# Designing a minibinder for a phage tail tube protein

The target is the tail tube protein of an unclassified Caudoviricetes phage, possibly a single domain of it.

Target sequence: MAQQRIDINSAGIYQPDSGLTYSFESTYTSDSTRTQDGVGHFTPMFTVEQLGYTATGIPVAEATKILRQIIKGKSFTLHYYSLYYGAWRDDTFYVGKGECEIGTLEDGGETLSSLKFNMTGVNPI

Starting binder: SNLSLAEKEELATRMLLWLFASYGLDPNMDDMLELFREDPEEVRREIREIKDEYAEDIARNTGVEMDEDEIDEVAEMVLDALESELAKADQ

Here is the predicted structure of the unmutated complex.
């Protein structure tokens, strides 16, 4: 697997030096039976990618750059390696409510102890 | 419109995921259905808020151009799916 750099909105970010997790979120209804008698409703079933970013000892300036990208809009473009597609790609992601954890300022005030957030894809696989 | 039913269903699924994103929700239907049960008019309003931006993003990123009727149809498909899934959950 070739090492490349993760970007948000085509801007370089501090790389996740303390971990990058990759997972899937799938939704299935508890009743997968659908009517065929002219009701015509579709049953939403989808799987999306999720990535978890963790960095420790991150410079405050770098954390600010990331936060301005992931919080300002509802979604953003992520450049990432997709294990499902087997390639580096761009796609649209968002950070859900409560999915961003910000550590404490370290001595000197220029470094955060940690930055952790989870990103969820808006386009199903 | 020249979109097939399958294409419209895919577009509706993507719009539903935009709805999850607009609320900052994990993409869990139980959470969306609870929100819809508590305040269905708010969810209808939110779908109207996002649908034009969603359609512009689809056109930019995929080249699929939806006219106003197609955008409204996809939005209605999302609302109909939420109503149907809520009815199933209440059985």
């Amino acid at each position: 697997m070739a090492q490349q750099r993760i970007d948000i909105n085509s801007a370089g970010i501090y790389q996740p030096d303390s971990g990058l997790t990759y997972s899937f979120e799938s939704t299935y209804t508890s009743d997968s039976t659908r009517t065929q008698d002219g009701v015509g409703h579709f049953t939403p079933m989808f799987t999306v990618e999720q990535l978890g970013y963790t960095a420790t000892g991150i410079p405050v300036a770098e954390a600010t750059k990331i936060l301005r990208q992931i919080i300002k809009g509802k979604s953003f473009t992520l450049h990432y390696y997709s294990l499902y597609y087997g390639a580096w790609r761009d796609d649209t992601f968002y950070v859900g409510k409560g999915e961003c954890e910000i550590g404490t300022l370290e001595d000197g005030g220029e470094t955060l102890s940690s930055l952790k957030f989870n990103m969820t894809g808006v386009n199903p696989i | 419109s020249n979109l097939s039913l399958a294409e419209k269903e895919e577009l509706a699924t993507r719009m539903l995921l935009w709805l999850f994103a607009s609320y900052g929700l994990d993409p869990n239907m139980d959470d969306m259905l609870e929100l819809f049960r508590e305040d269905p008019e708010e969810v209808r309003r939110e779908i109207r808020e996002i649908k034009d931006e969603y359609a512009e993003d689809i056109a930019r990123n995929t080249g699929v151009e939806m006219d106003e009727d197609e955008i409204d149809e996809v939005a209605e498909m999302v609302l109909d799916a939420l109503e149907s899934e809520l009815a199933k959950a209440d059985q």

All structures and binding effects described here are computer predictions, not laboratory measurements.

## The edges of the interface

Q: In the first trial, what does Glu85Ser do? This glutamate, in the binder's helix 4, only grazes the target's Thr29, Thr43 and Pro44.

A: The predicted effect is neutral, and the starting design remains the incumbent. Ser85 makes no lasting contact, while binder Arg14 gains a hydrogen bond to target Asn123. The glutamate was probably contributing little.

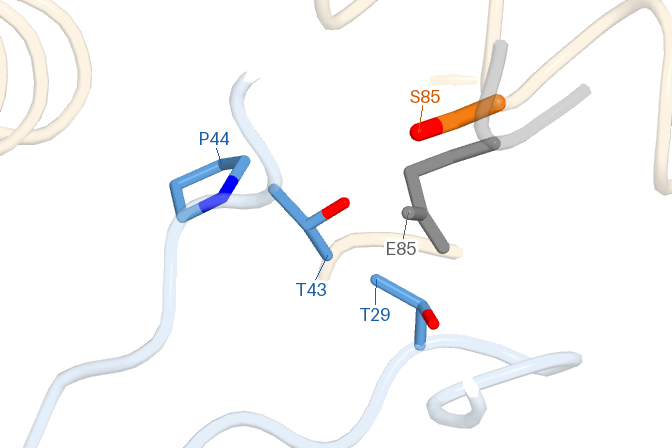
Glu85Ser beside target Thr29, Thr43 and Pro44, with the old side chain gray, the new one orange and target residues blue. Throughout, dashed lines are the polar contacts of just the one model drawn; the text follows the consensus of the predictions, so the two can differ.

Q: Glu46, in the binder's helix 3, forms a salt bridge with target Lys74. What happens when Glu46Asp shortens it by one carbon?

A: The mutation is predicted to be tolerated, without displacing the incumbent. The bridge disappears, as does binder Ser84's contact with target His41. Exposed salt bridges often add little because water competes for both charges, which may be the case here.

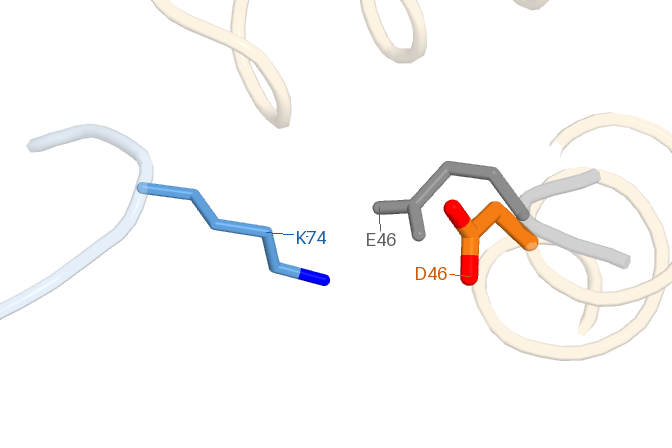
Glu46Asp and target Lys74.

Q: What about Glu65Val + Glu85Leu? The binder's Glu65 lies in a loop with no stable target contact, and Glu85 brushes the target around Pro44.

A: The pair is predicted to be advantageous and becomes the incumbent. Leu85 packs against target Pro44, while Val65 makes no lasting contact. Binder Arg14 now hydrogen-bonds to and rests on target Asn123, and binder Ile50 reaches target Lys74. Leucine against a proline ring is a plausible hydrophobic gain, but neither mutation is tested alone, so the credit belongs to the pair.

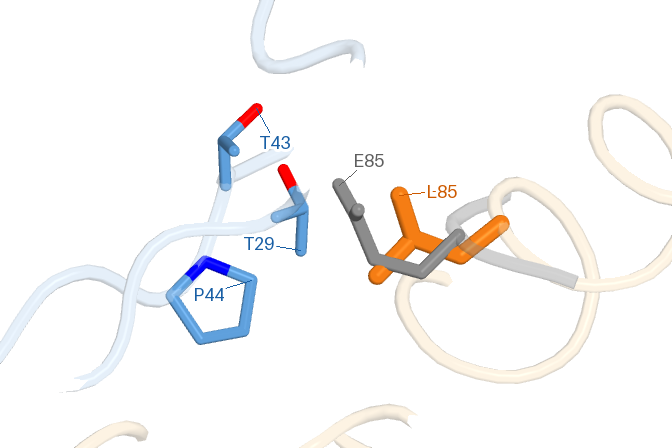
Glu85Leu with target Thr29, Thr43 and Pro44.

## The loop after helix 1

Q: Binder Pro27 sits against the target's Glu25, Phe46 and Thr120, and its backbone hydrogen-bonds to target Thr27. How does Pro27Tyr fare?

A: Its predicted effect is strongly negative, so proline stays. Tyrosine keeps the three packing partners, adds target Val48 and Tyr94, and hydrogen-bonds to the backbone of target Gly121. However, the bond to Thr27 goes, and binder Leu85 leaves target Pro44. Proline restricts the backbone, and the loop may need that rigidity more than extra contacts.

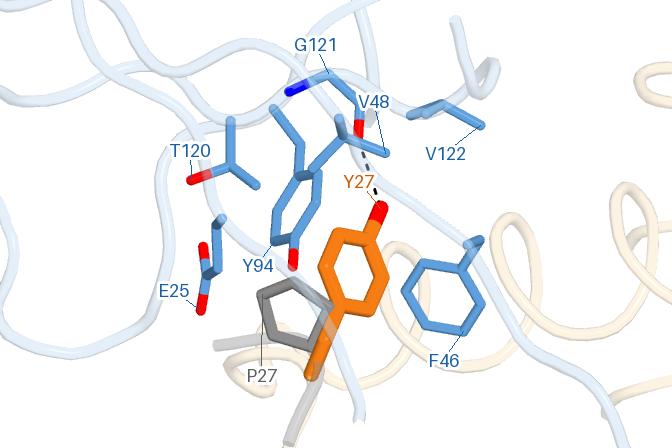
Pro27Tyr among target Glu25, Phe46, Val48, Tyr94, Thr120 and Gly121.

Q: In the same binder loop, Leu25 hydrogen-bonds through its backbone to target Tyr94. Does Leu25Asn matter?

A: It is predicted to be severely damaging and is dropped. The backbone bond survives, although binder Ser22 and Ile50 both lose touch with target Lys74. The local contacts do not explain so large an effect. Perhaps the hydrophobic side chain holds the loop in shape within the binder.

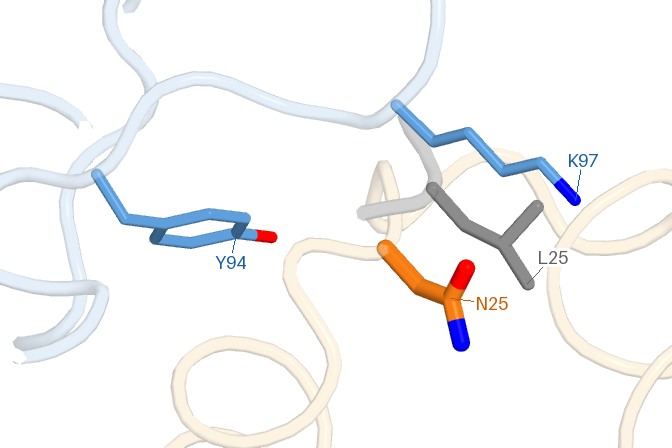
Leu25Asn near target Tyr94 and Lys97.

Q: What comes of Trp18Phe + Pro27Gln? Trp18, in the binder's helix 1, lies on target Ser75 and Val122, while Pro27 lies on target Glu25, Phe46 and Thr120.

A: The predicted effect is negative, and the incumbent stands. Phe18 only skims Val122. Gln27 reaches target Val48 and hydrogen-bonds to target Tyr94 and the Gly121 backbone, but gives up Phe46 and the bond to target Thr27. Either mutation could be responsible, though losing proline fits the tyrosine result.

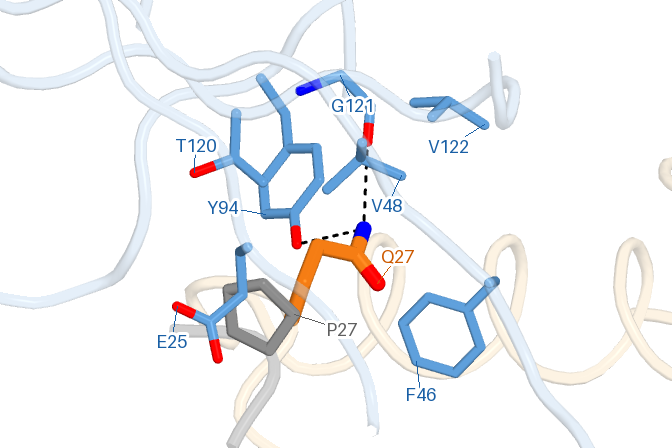
Pro27Gln with target Glu25, Val48, Tyr94, Thr120 and Gly121.

Q: One of binder Pro27's packing partners, target Glu25, is acidic. What does Pro27Lys do?

A: This mutation is predicted to be damaging and is set aside. Lysine keeps all of proline's contacts, adds target Val48, and hydrogen-bonds to target Tyr94 and the Gly121 backbone. It forms no salt bridge with Glu25, though binder Lys88 gains one with target Asp31. Since even preserved contacts are not enough, proline's compact, rigid shape seems to be what counts.

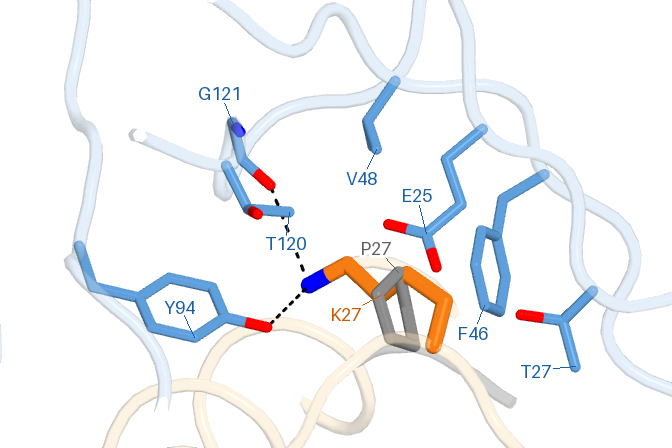
Pro27Lys with target Glu25, Thr27, Phe46, Tyr94 and Gly121.

## Around the target's Asn123

Q: Arg14, in the binder's helix 1, hydrogen-bonds to target Asn123 and lies against both it and Pro124. What follows from the charge reversal Arg14Glu?

A: The predicted effect is negative, so arginine is retained. Glu14 still touches Pro124 but loses Asn123 entirely. Arginine's reach and hydrogen-bond donors probably suit this spot better than a shorter acid does.

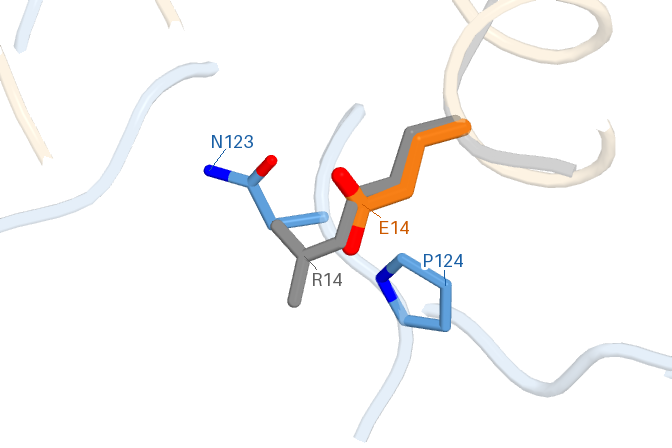
Arg14Glu beside target Asn123 and Pro124.

Q: How does the binder respond to Thr13Ala + Asn61Arg? Thr13, in helix 1, packs against target Phe46, and Asn61, in helix 3, just brushes target Thr92.

A: The combination is predicted to be highly damaging and is not kept. Ala13 hardly reaches Phe46. Arg61 forms a salt bridge with target Asp91 and rests on target Asn123, but also approaches the like charge of target Arg89. Meanwhile, binder Arg14 loses its hold on Asn123. Thinner packing, repulsion and competition for Asn123 could all contribute, and this trial cannot separate them.

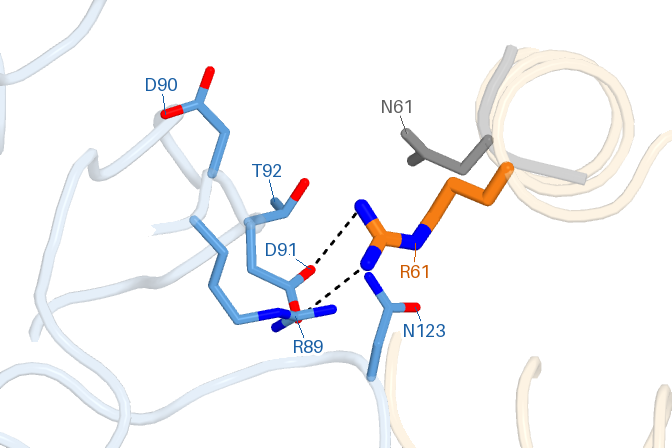
Asn61Arg among target Arg89, Asp91, Thr92 and Asn123.

## The target's Phe42, Pro44 and Phe46

Q: The incumbent's Leu85 rests on target Pro44. What does Leu85Met change?

A: Methionine is predicted to be tolerated but offers no clear gain, so leucine stays. Met85 also packs against Pro44, and binder Asp57 picks up a hydrogen bond to target Asn123. Either hydrophobic side chain seems able to cover the proline.

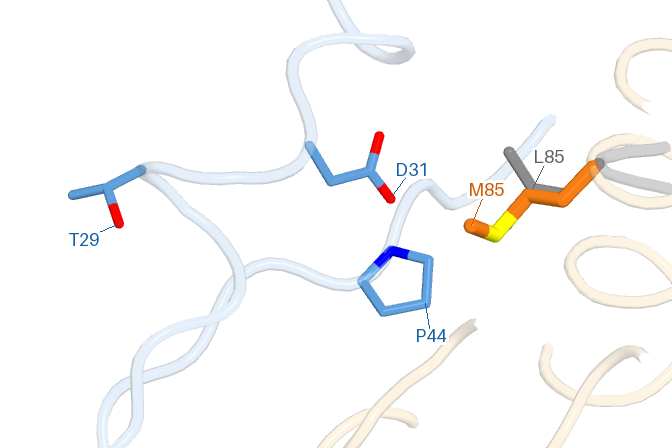
Leu85Met with target Thr29, Asp31 and Pro44.

Q: Ala81, one turn earlier in the binder's helix 4, touches target Phe42. What is the effect of Ala81Tyr?

A: Tyrosine is predicted to be damaging here and is discarded. It packs against both Phe42 and target Pro44, but binder Leu85 loses Pro44. The large ring may hold the helix away from the target, trading away its neighbour's contact for its own.

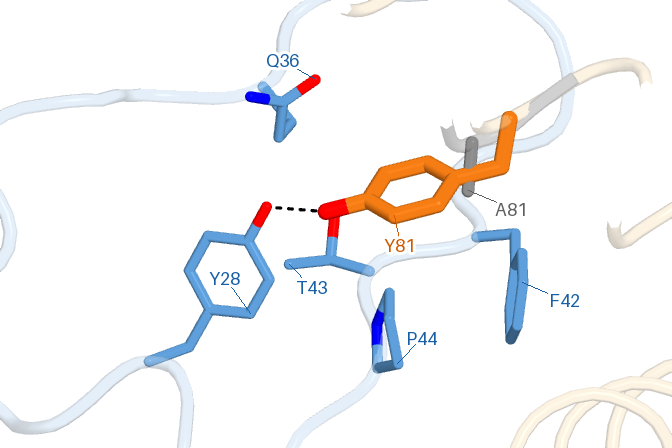
Ala81Tyr beside target Phe42, Thr43 and Pro44.

Q: And what of Ala81Gln, which puts a flexible polar side chain where the binder's alanine meets target Phe42?

A: The predicted effect is strongly negative, leaving alanine in place. Gln81 touches target Phe42 and Pro44 and hydrogen-bonds to the Phe42 backbone, yet binder Leu85 again loses Pro44. Both replacements suggest limited room, and a polar amide may be especially costly against these hydrophobic rings.

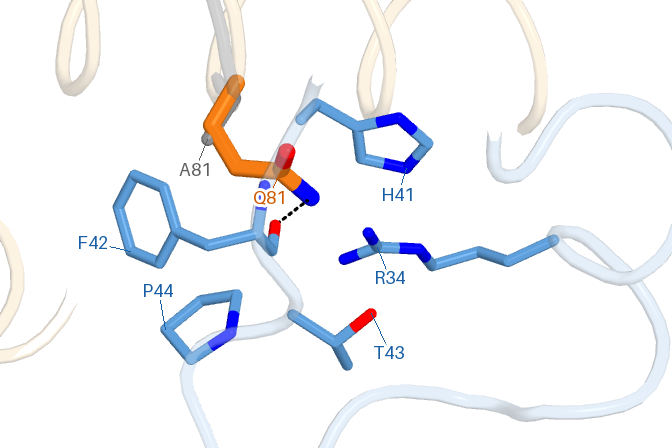
Ala81Gln with target His41, Phe42 and Pro44.

Q: In the binder's helix 1, Leu16 covers target Pro44, and Leu17 contacts target Phe46, Val48, Val122 and Pro124. What does Leu16Gln + Leu17Val do?

A: Together they are predicted to be very damaging, and both leucines stay. Gln16 only grazes Pro44 and Phe46. Val17 keeps all four partners, though a shorter side chain may fill the space less well. Binder Pro27 also loses target Thr120, and binder Leu85 loses Pro44. Weaker hydrophobic packing is a likely cause, but neither mutation can be singled out.

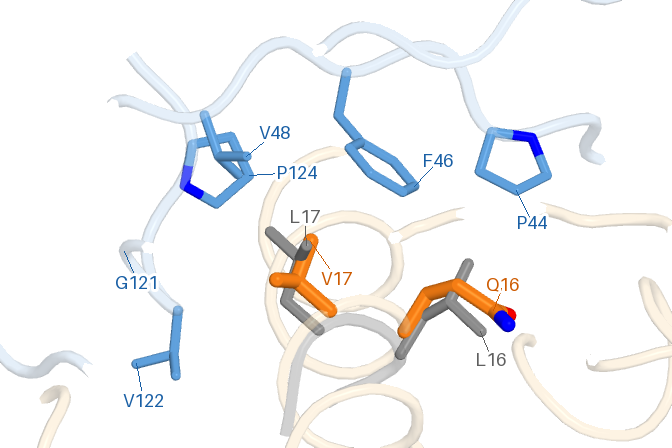
Leu16Gln + Leu17Val against target Pro44, Phe46, Val48, Val122 and Pro124.

## Along helix 1

Q: The binder's Trp18 lies against target Ser75 and Val122. How does Trp18Arg compare?

A: The predicted effect is positive, and Arg18 joins Val65 and Leu85 in the new incumbent. Arginine gives up Ser75, keeps Val122 and adds a hydrogen bond to target Asn123. Its hydrocarbon stem and polar tip appear well matched to a valine beside an asparagine. Binder Ile50's contact with target Lys74 disappears, as in many earlier trials, so it is probably dispensable.

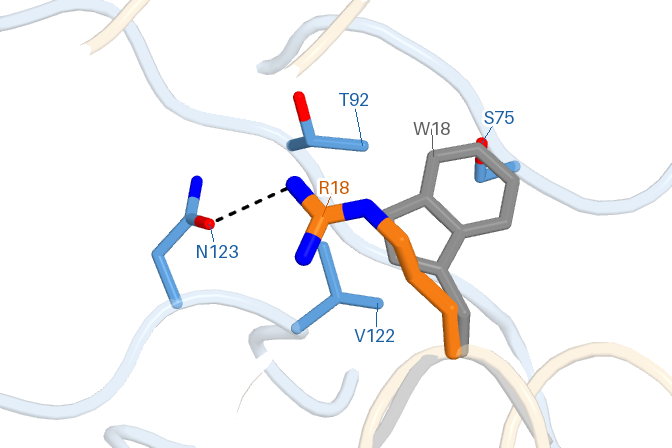
Trp18Arg with target Ser75, Val122 and Asn123.

Q: Binder Ala12, in helix 1, packs against target Phe42, which binder Val78, in helix 4, only brushes. What results from Ala12Val + Val78Ser?

A: The predicted effect is neutral, so the incumbent is unchanged. Val12 maintains the Phe42 contact, while Ser78 has no stable partner on the target. Binder Arg18 shifts its hydrogen bond from target Asn123 to Ser75, and binder Asn61 bonds to Asn123 instead. Both positions may accept modest changes, or the effects may cancel.

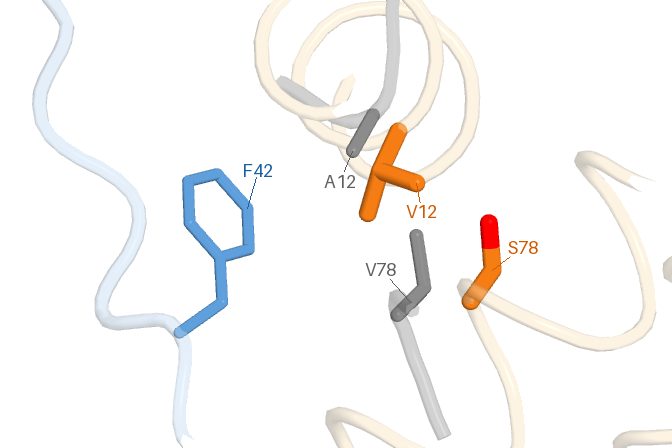
Ala12Val + Val78Ser around target Phe42.

Q: Near the end of the binder's helix 1, Ala21 touches target Tyr94. What does Ala21Met bring?

A: Methionine is predicted to be advantageous and is carried into the incumbent. It keeps Tyr94 and extends to target Ser75 and Val122, probably filling space that alanine left empty. Binder Asn61 gains a hydrogen bond to target Asn123. Binder Ser22 and Glu46 both let go of target Lys74, again suggesting that the Glu46 salt bridge matters little.

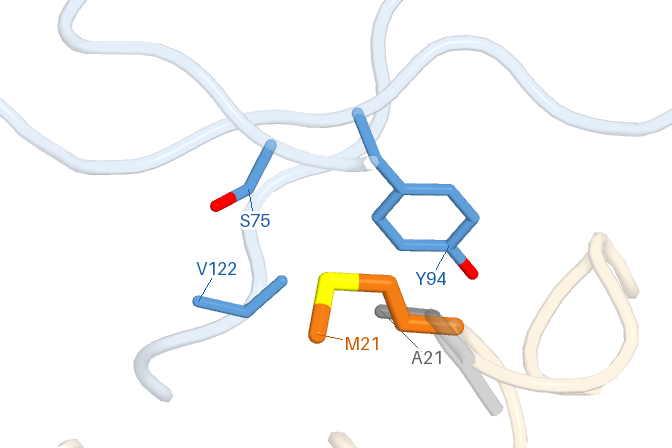
Ala21Met among target Ser75, Tyr94 and Val122.

Q: The binder's Ala12 still rests on target Phe42. What happens with Ala12Arg?

A: The predicted effect is negative, and alanine remains. Arg12 makes only glancing contact with Phe42. Binder Ala81 loses that ring too, binder Met29 loses target Pro44, and binder Asp26 comes near the like charge of target Glu99. A long, charged side chain seems to disturb packing that alanine or valine can maintain.

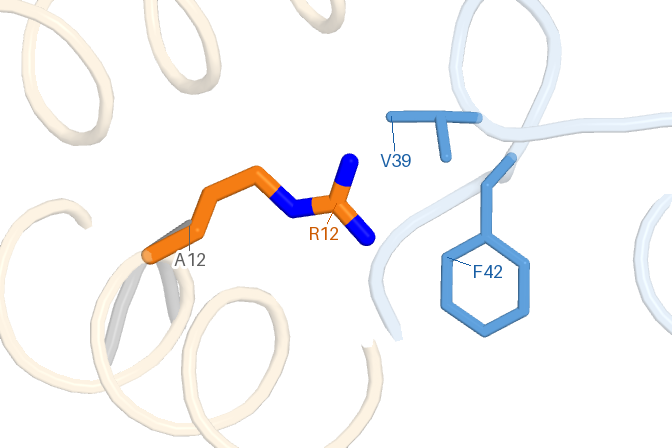
Ala12Arg near target Val39 and Phe42.

Q: Glu10, in the binder's helix 1, has no lasting contact with the target. What does Glu10Phe do?

A: It is predicted to be damaging and is not adopted. Phe10 finds no stable partner either, and binder Asn61 loses its hydrogen bond to target Asn123. The contacts give no clear explanation, though an exposed aromatic ring may suit this helix less well than glutamate.

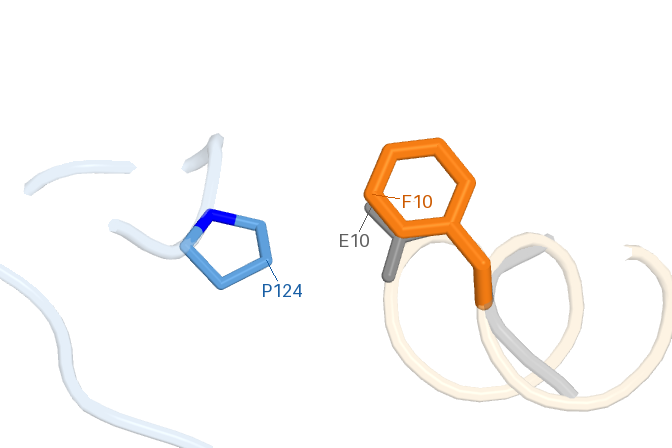
Glu10Phe with target Pro124.

## What the target wants from a binder

The best design carries Trp18Arg + Ala21Met + Glu65Val + Glu85Leu. Its predicted binding is far better than that of the starting design, and its interface is modelled with confidence.

Final binder: SNLSLAEKEELATRMLLRLFMSYGLDPNMDDMLELFREDPEEVRREIREIKDEYAEDIARNTGVVMDEDEIDEVAEMVLDALESLLAKADQ

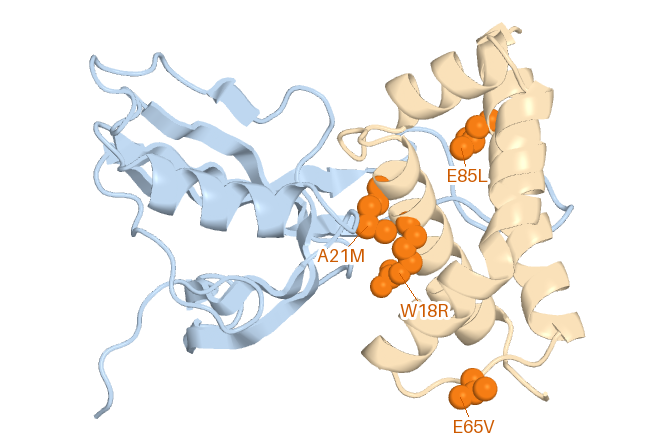
The whole final complex, with the target pale blue, the binder pale orange and side chains that differ from the start as orange spheres.

The predictions favor closely fitted hydrophobic packing over the target's Phe42, Pro44, Phe46, Val48 and Val122. In the binder, Thr13, Leu16 and Leu17 supply much of it, although they were changed only in pairs. Methionine at binder position 21 spans target Ser75, Tyr94 and Val122, while leucine or methionine at 85 covers Pro44. Binder positions 12 and 81, facing Phe42, are best kept small and nonpolar.

Around target Asn123, the predictions favor long hydrogen-bond donors, namely arginines at binder positions 14 and 18, with binder Asn61 as a further partner. They also favor keeping Leu25 and the rigid Pro27 in the binder's loop, whereas a salt bridge to target Lys74 appears optional.

The changes to avoid are bulky or charged side chains crowding target Phe42, an acid at binder position 14, asparagine at 25, and an aromatic ring with no partner at 10. Extra contacts are predicted to help only where they leave the surrounding fit intact.